# Mutating a minibinder against 3-hydroxyacyl-[acyl-carrier-protein] dehydratase

The target was 3-hydroxyacyl-[acyl-carrier-protein] dehydratase from Eubacteriales.

Target sequence: MVPAEDVLTLLPHRAPMLMVDRVLELREDGCTALKNISHSEPCFQGHFPGNPIFPGVLIIEALAQTCALWLNRDGSGMLPIFAGIASASFRRKVQPGDRLTLSARFVSERKGFYTFRTEAAVEGQCACQAELVVCYKDA

Starting binder: SNYDLELEYATIALPAYDPGLGYWFVLLEAVDKDGNNRHIKFMYDPKEKKWYLLFAAKVKYDDN

The two are predicted to dock like this:
């Protein structure tokens, strides 16, 4: 069993770019993580005044960081770079008070480019599904 | 990257320095001239003193 609670050990990201609050599970084929959405998120100052909606691009960043948790699971020390979105669909708004469950499942790798199927959900309701590409190799 | 975009509207979601990575990032939600929703990510390379476009992907939103 992999300890589920040390995000700072597994990710190089730091505030304010760090988008994962807790690792819930590391599996051989993927990772599940958690982000709480607070009224205090800086993005709500501008997105949107009086109508806080967590930006879809930040949901995607959180999912990419979940992929990076899995990639760094063995402490290799390489820097994961979010390289692309093959597809993304957004199915509901995410707002303050929501708890995002972030899921990433490894699909394939070619020449240091890793493809993942990902999903962000609030209380079991899908908010985002995406296929993401992360570059994880020596330059 | 080789994205050739004309944008009609853009909202910056997270312009931030990441001290763990040592880079500035800009994340944008935008609409291109054809009406497609785009998520865009730039990274600043301090060695080359340049901004690089990492991606500008089309995305879909469902009504809810």
């Amino acid at each position: 069993m992999v300890p589920a609670e040390d995000v700072l050990t597994l990710l190089p990201h730091r505030a304010p770019m760090l988008m994962v609050d807790r690792v819930l599970e590391l599996r051989e084929d993927g990772c599940t993580a958690l982000k709480n959405i607070s009224h205090s998120e800086p993005c709500f100052q501008g997105h949107f005044p009086g109508n806080p909606i967590f930006p879809g691009v930040l949901i995607i960043e959180a999912l990419a960081q979940t992929c990076a948790l899995w990639l760094n699971r063995d402490g290799s020390g390489m820097l994961p770079i979010f390289a692309g979105i093959a597809s993304a669909s957004f199915r509901r708004k995410v707002q303050p008070g929501d708890r995002l469950t972030l899921s990433a499942r490894f699909v394939s790798e070619r020449k240091g480019f890793y493809t993942f199927r990902t999903e962000a959900a609030v209380e079991g309701q899908c908010a985002c599904q995406a296929e993401l590409v992360v570059c994880y190799k020596d330059a | 990257s080789n994205y050739d975009l004309e944008l009609e509207y853009a909202t910056i979601a997270l312009p931030a320095y990441d001290p763990g990575l040592g880079y500035w990032f800009v994340l944008l939600e935008a609409v291109d001239k054809d009406g497609n929703n785009r998520h865009i990510k730039f990274m600043y390379d301090p060695k080359e003193k340049k901004w690089y476009l990492l991606f500008a992907a089309k995305v879909k939103y469902d009504d809810n």

All structures and binding changes were predicted by computation, and none was confirmed by measurement.

## Step 1: A57N

Binder A57, in strand 4, rested against target I85. Following A57N, predicted binding was reduced. The asparagine still touched I85 and added a hydrogen bond to its backbone, which perhaps did not repay the cost of burying a polar amide beside a hydrophobic side chain. The starting design was kept.

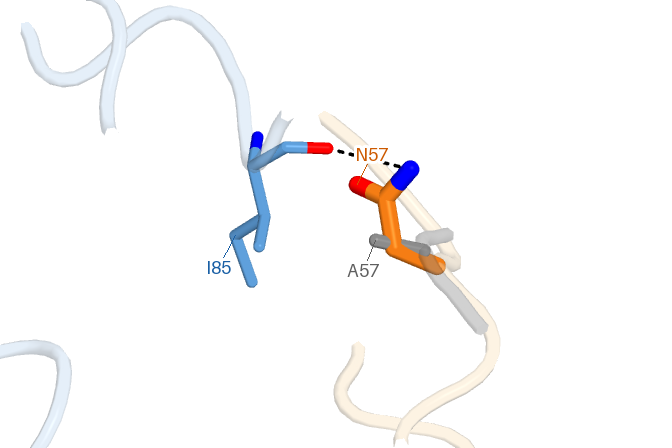
A57N beside target I85, with the old side chain in gray, the new one in orange and the target in blue. The close-ups each come from a single predicted structure, whose polar contacts are dashed; only those that persist from model to model count as bonds in the text.

## Step 2: Y17D/D62N

Binder Y17, in strand 1, grazed target A15 and P16. The binder's loop residue D62 formed a backbone hydrogen bond with target F90 and a salt bridge with R91. The Y17D/D62N variant was predicted to be a far worse binder than the best design so far. It could not be placed reliably on the target. Losing the aromatic ring or the charge pair might explain this, but the pair could not apportion the blame.

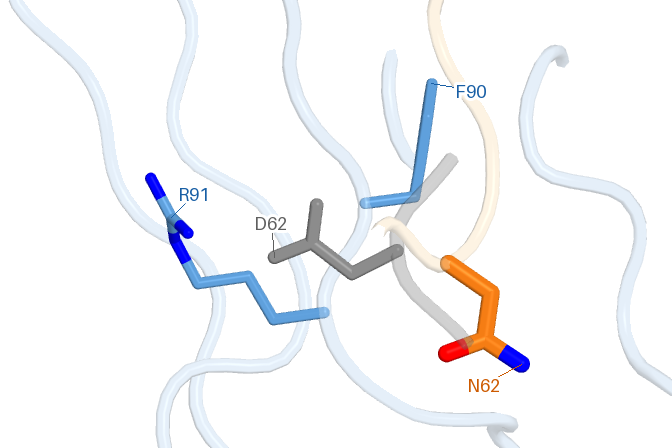
D62N with target F90 and R91, overlaid on the earlier pose.

## Step 3: Y17E

This mutation changed only binder Y17, on the fringe of target A15 and P16. Checked in silico, Y17E looked like a major downgrade, with no dependable binding mode. Such light contacts hardly explained it, though the ring may have supported the binder's own fold. An acid here might also have sufficed to cause the loss in step 2.

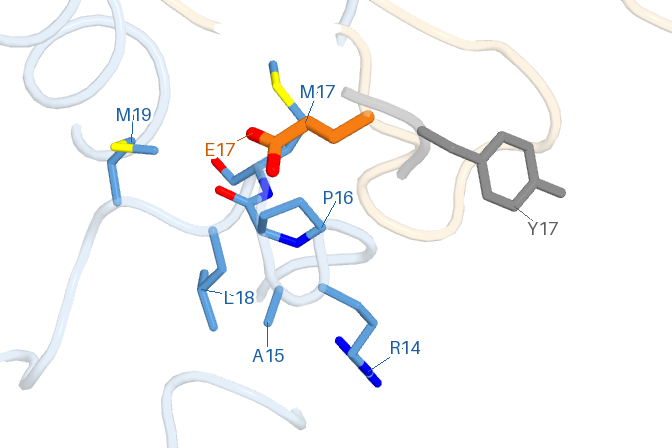
Y17E near target R14 through M19, overlaid on the earlier pose.

## Step 4: H39N

Binder H39, in strand 3, lay against target G56, V57 and F90. The H39N variant's predicted affinity was far lower than that of the best design so far, and its placement was uncertain. Asparagine keeps some of histidine's polarity but lacks the flat ring, which probably filled this largely nonpolar patch.

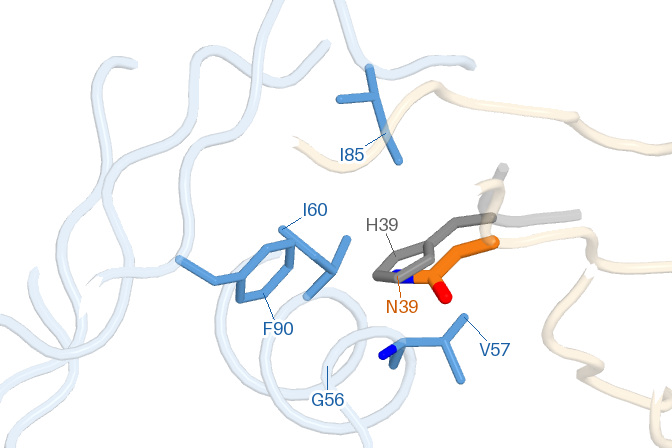
H39N among target G56, V57, I60, I85 and F90, overlaid on the earlier pose.

## Step 5: L27M

Binder L27, in strand 2, contacted target V57 and E61. Once L27M was made, the modelled interaction was severely undermined, and no trustworthy complex emerged. Both residues are hydrophobic, so the site may have needed leucine's compact, branched shape over a longer, more flexible chain.

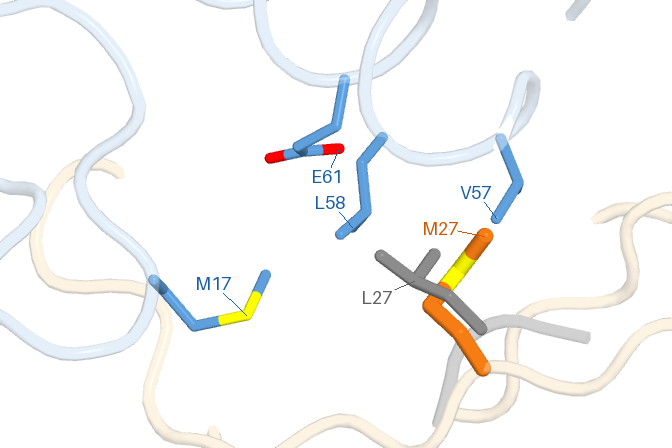
L27M with target M17, V57, L58 and E61, overlaid on the earlier pose.

## Step 6: D18A

Binder D18, in strand 1, touched target H13 and M17 and hydrogen-bonded to the backbone of R14. For the D18A variant, the computed strength of binding persisted. Alanine kept only the M17 contact, and binder L27 now reached that methionine too. The hydrogen bond seemed dispensable, but without a gain the mutation was not adopted.

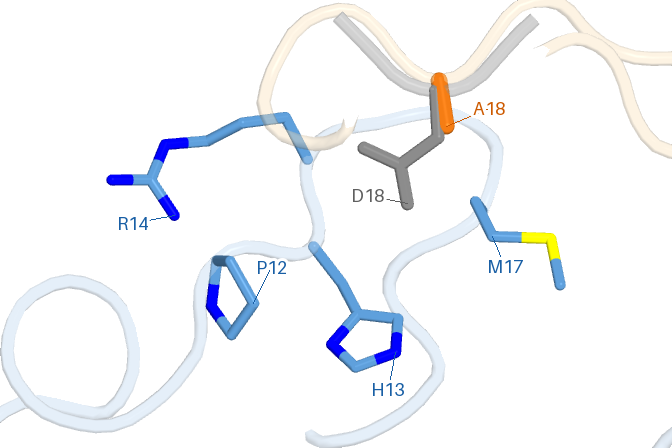
D18A beside target P12, H13, R14 and M17.

## Step 7: L28R/K41E

Binder L28, in strand 2, just brushed target V57, while binder K41, in strand 3, formed a salt bridge with target E61. Following L28R/K41E, predicted binding was sharply reduced, and the binder had no reliable position. Turning a charge pair into two neighboring acids was a likely cause, although the arginine could also have disturbed the binder's sheet.

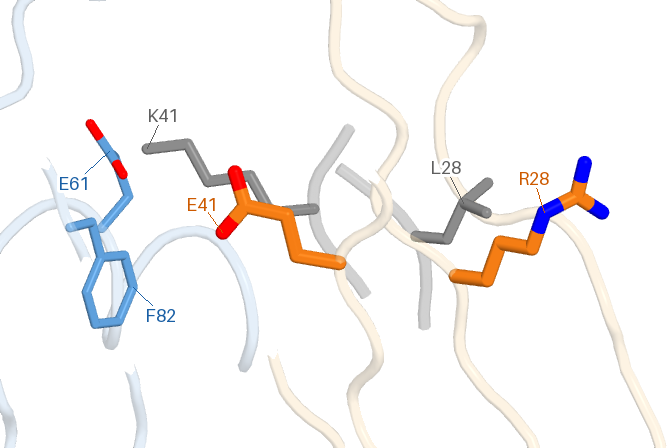
The L28R/K41E variant near target E61 and F82.

## Step 8: K60G

The binder's loop residue K60 made backbone-to-backbone hydrogen bonds with target A88 and F90. The K60G variant was predicted to bind far worse than the best design so far, and no convincing complex was found. Glycine can form the same bonds, but its flexibility may have made the required backbone shape harder to hold.

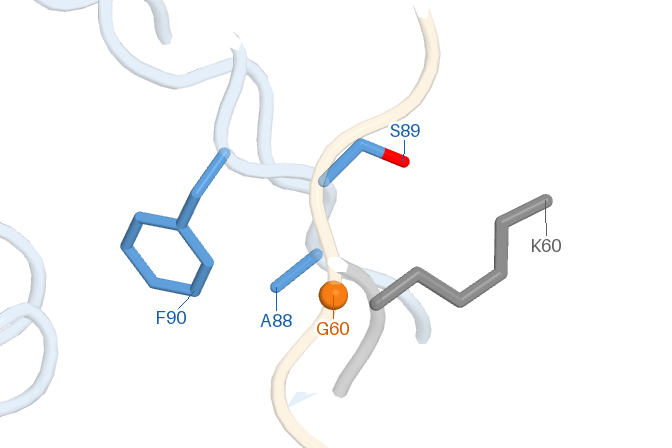
K60G alongside target A88, S89 and F90, overlaid on the earlier pose.

## Step 9: A57G

Binder A57 met target I85 with only a methyl group. In silico, A57G looked like a steep downgrade, leaving the binding mode unresolved. Glycine removes that methyl and tends to destabilize strands. Together with step 1, this suggested that the position suited a small, nonpolar side chain.

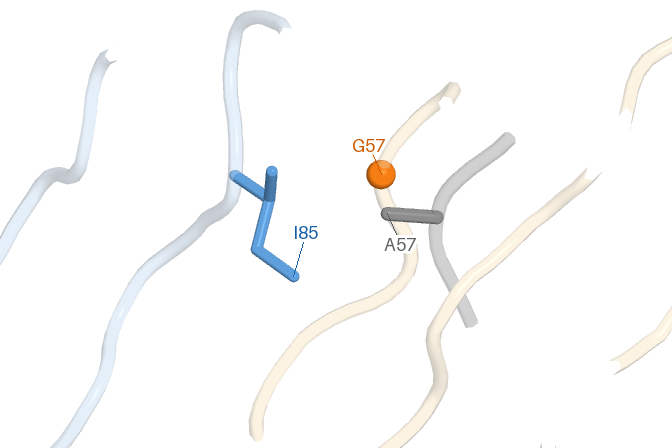
A57G next to target I85.

## Step 10: H39N/N64D

Binder H39 covered target G56, V57 and F90, and the binder's terminal N64 skimmed target R91, R92 and K93. Predicted affinity was far lower for H39N/N64D than for the best design so far, with no credible placement. H39N alone had done likewise, so an acid near those basic residues offered no rescue, and its own effect remained unknown.

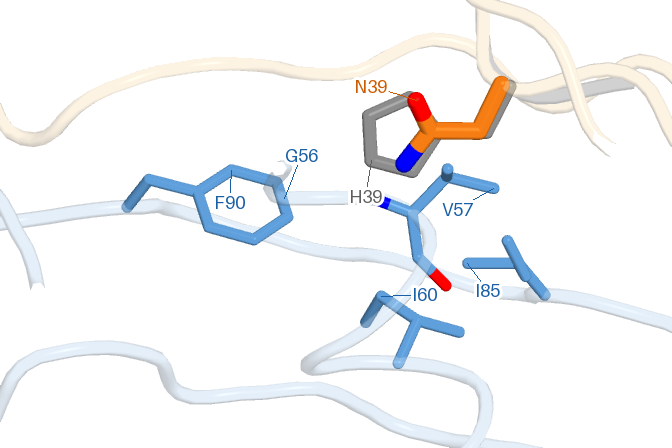
H39N near target G56, V57, I60, I85 and F90, overlaid on the earlier pose.

## Step 11: R38Y

Binder R38, in strand 3, had no lasting contact with the target. Once R38Y was made, the modelled interaction was strengthened, and this variant replaced the starting design as the best so far.

The tyrosine made no steady contact either. Elsewhere, binder I12 reached target H47 and P55, and binder Y23 reached target K137. Binder A13 and E29 lost touch with target P55, as did binder L14 with target M17. The benefit was presumably indirect, perhaps because tyrosine suits a β-strand.

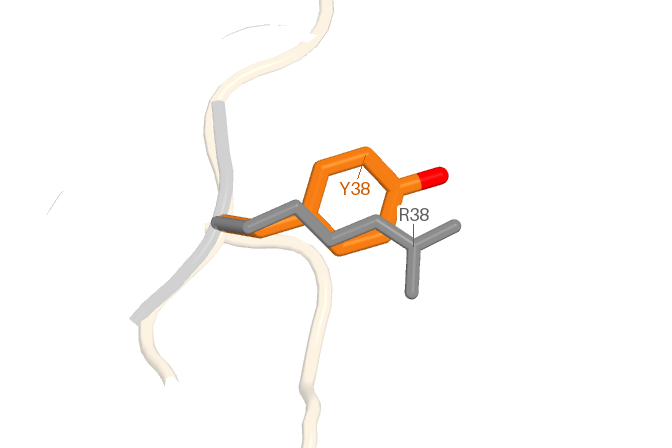
R38Y, with no target residue close enough to be drawn.

## Step 12: K41R

Binder K41 paired its positive charge with target E61. For the K41R variant, the computed strength of binding shrank, so lysine stayed. Arginine kept the salt bridge and also touched target F82. Binder A13 and L14 regained their lost contacts and binder E29 hydrogen-bonded to target H47, while binder I12 left H47 and P55. The bulkier group may have shifted the fit, but the contacts gave no clear explanation.

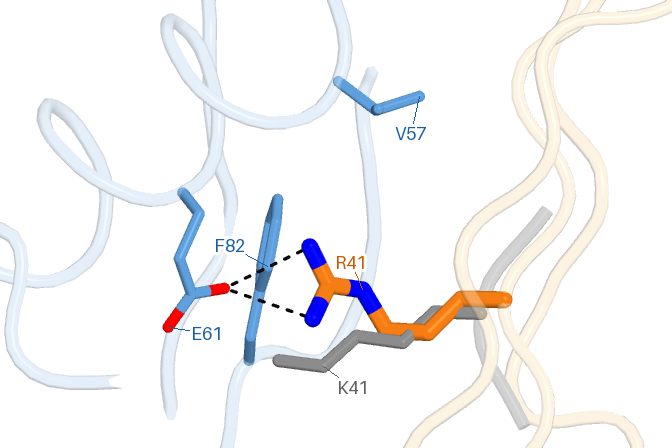
K41R with target V57, E61 and F82.

## Step 13: A16F/E29V

Binder A16, in strand 1, touched target M17. Binder E29, in strand 2, lay against target V57 and hydrogen-bonded to the backbone of G56 and V57. Following A16F/E29V, predicted binding was essentially unaltered, and neither mutation was kept.

Phenylalanine spread across target P16, M17, M19 and L58, while valine still touched V57 but gave up the hydrogen bonds. A hydrophobic gain may have offset a polar loss, though neither mutation was tested alone.

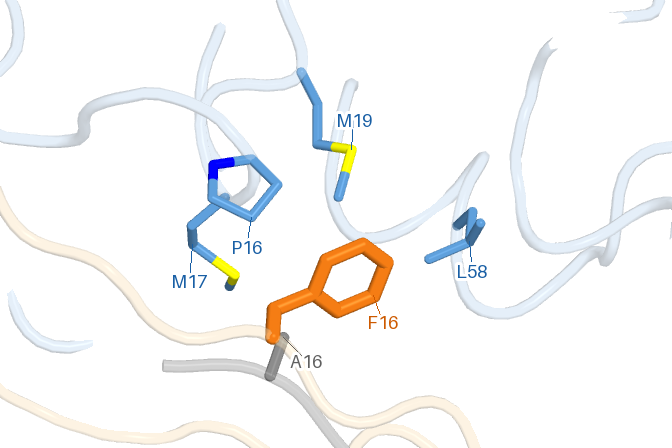
A16F among target P16, M17, M19 and L58.

## Step 14: T11V

Binder T11, in strand 1, had no consistent partner on the target. The T11V variant was predicted to be a better binder than the best design so far, and was carried forward with R38Y.

Valine only grazed target G46 and H47. Binder A13 gained contacts with target P55 and L58, and binder D18 with target R14, while binder I12 lost H47 and P55. Exchanging a hydroxyl for a methyl may have helped the strand settle against this surface.

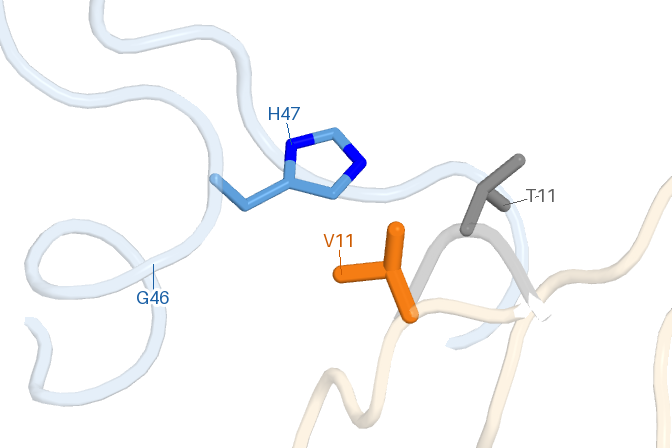
T11V near target G46 and H47.

## Step 15: P15F/K60E

Binder P15, in strand 1, made no steady target contact, and binder K60 bonded through its backbone to target A88 and F90. In silico, P15F/K60E looked like an upgrade, and both mutations joined the best design so far.

Phenylalanine found no steady partner, and glutamate preserved the backbone bonds. Binder L14 gained a contact with target M17 and binder L27 with target E61, while binder A16 lost M17. Removing proline may have regularized the strand, but neither mutation could be credited alone. Unlike glycine, glutamate presumably kept position 60 suitably restrained.

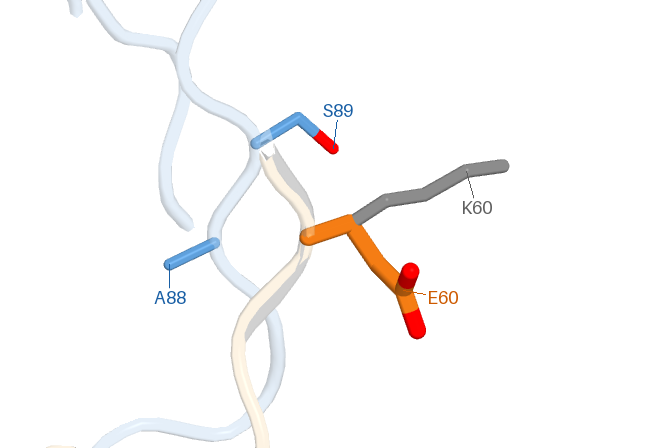
K60E beside target A88 and S89.

## Step 16: V11F

Binder V11 lay at the edge of target G46 and H47. The V11F variant's predicted affinity was about the same as that of the best design so far, so valine stayed. The ring met both residues more fully, but binder L14, E29 and L54 lost contact with target L58, H47 and F82, respectively. The local gain and those losses may have cancelled.

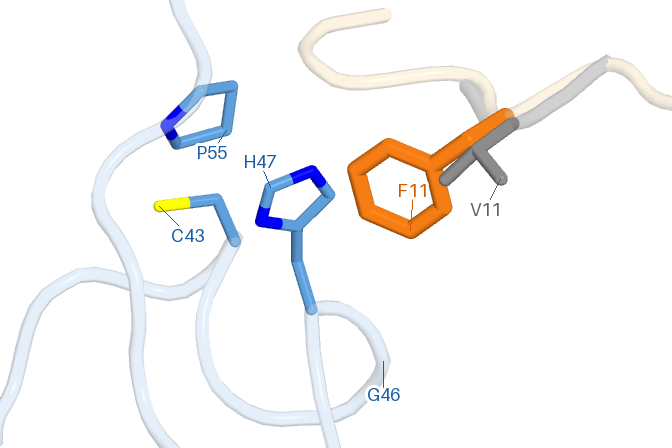
V11F with target C43, G46, H47 and P55.

## The final design

The best design overall came from step 15 and carried T11V/P15F/R38Y/K60E. It was predicted to bind far better than the starting design, with a confidently modelled interface.

Final binder: SNYDLELEYAVIALFAYDPGLGYWFVLLEAVDKDGNNYHIKFMYDPKEKKWYLLFAAKVEYDDN

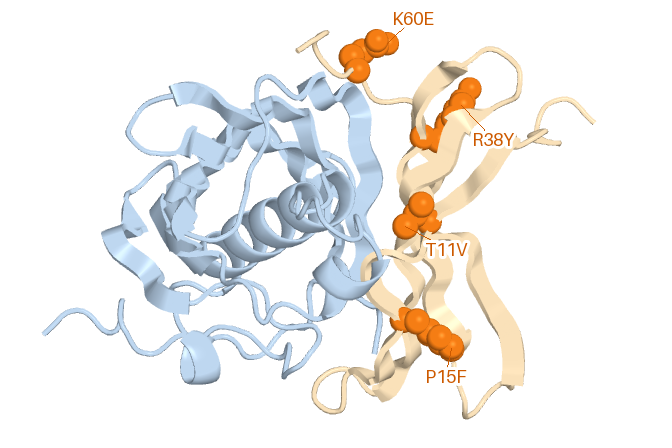
The final complex, with the target in pale blue, the binder in pale orange and the side chains that differ from the start as orange spheres.

## What the predictions favor

The predictions favored a close fit around target G56, V57 and E61, with leucine at binder position 27, histidine at 39 and lysine at 41. Alanine at binder position 57 best suited target I85. Binder position 60 bonded through its backbone to target A88 and F90, and accommodated lysine or, alongside P15F, glutamate. Binder D62 extended this pairing and bridged to target R91, though its importance was never isolated.

Binder A13, L14 and F25 supplied nonpolar contacts to the surface formed by target M17, P55 and L58. Binder position 18 tolerated alanine, and position 11 preferred a nonpolar side chain to threonine, with no benefit from extra bulk. Tyrosine at binder position 38 helped without steadily touching the target, apparently indirectly.

The predictions argued against glycine at binder positions 57 and 60, asparagine at 39 or 57, an acid at 17 and probably one at 41. Even the conservative swaps L27M and K41R weakened modelled binding, and added contacts alone did not guarantee a better design.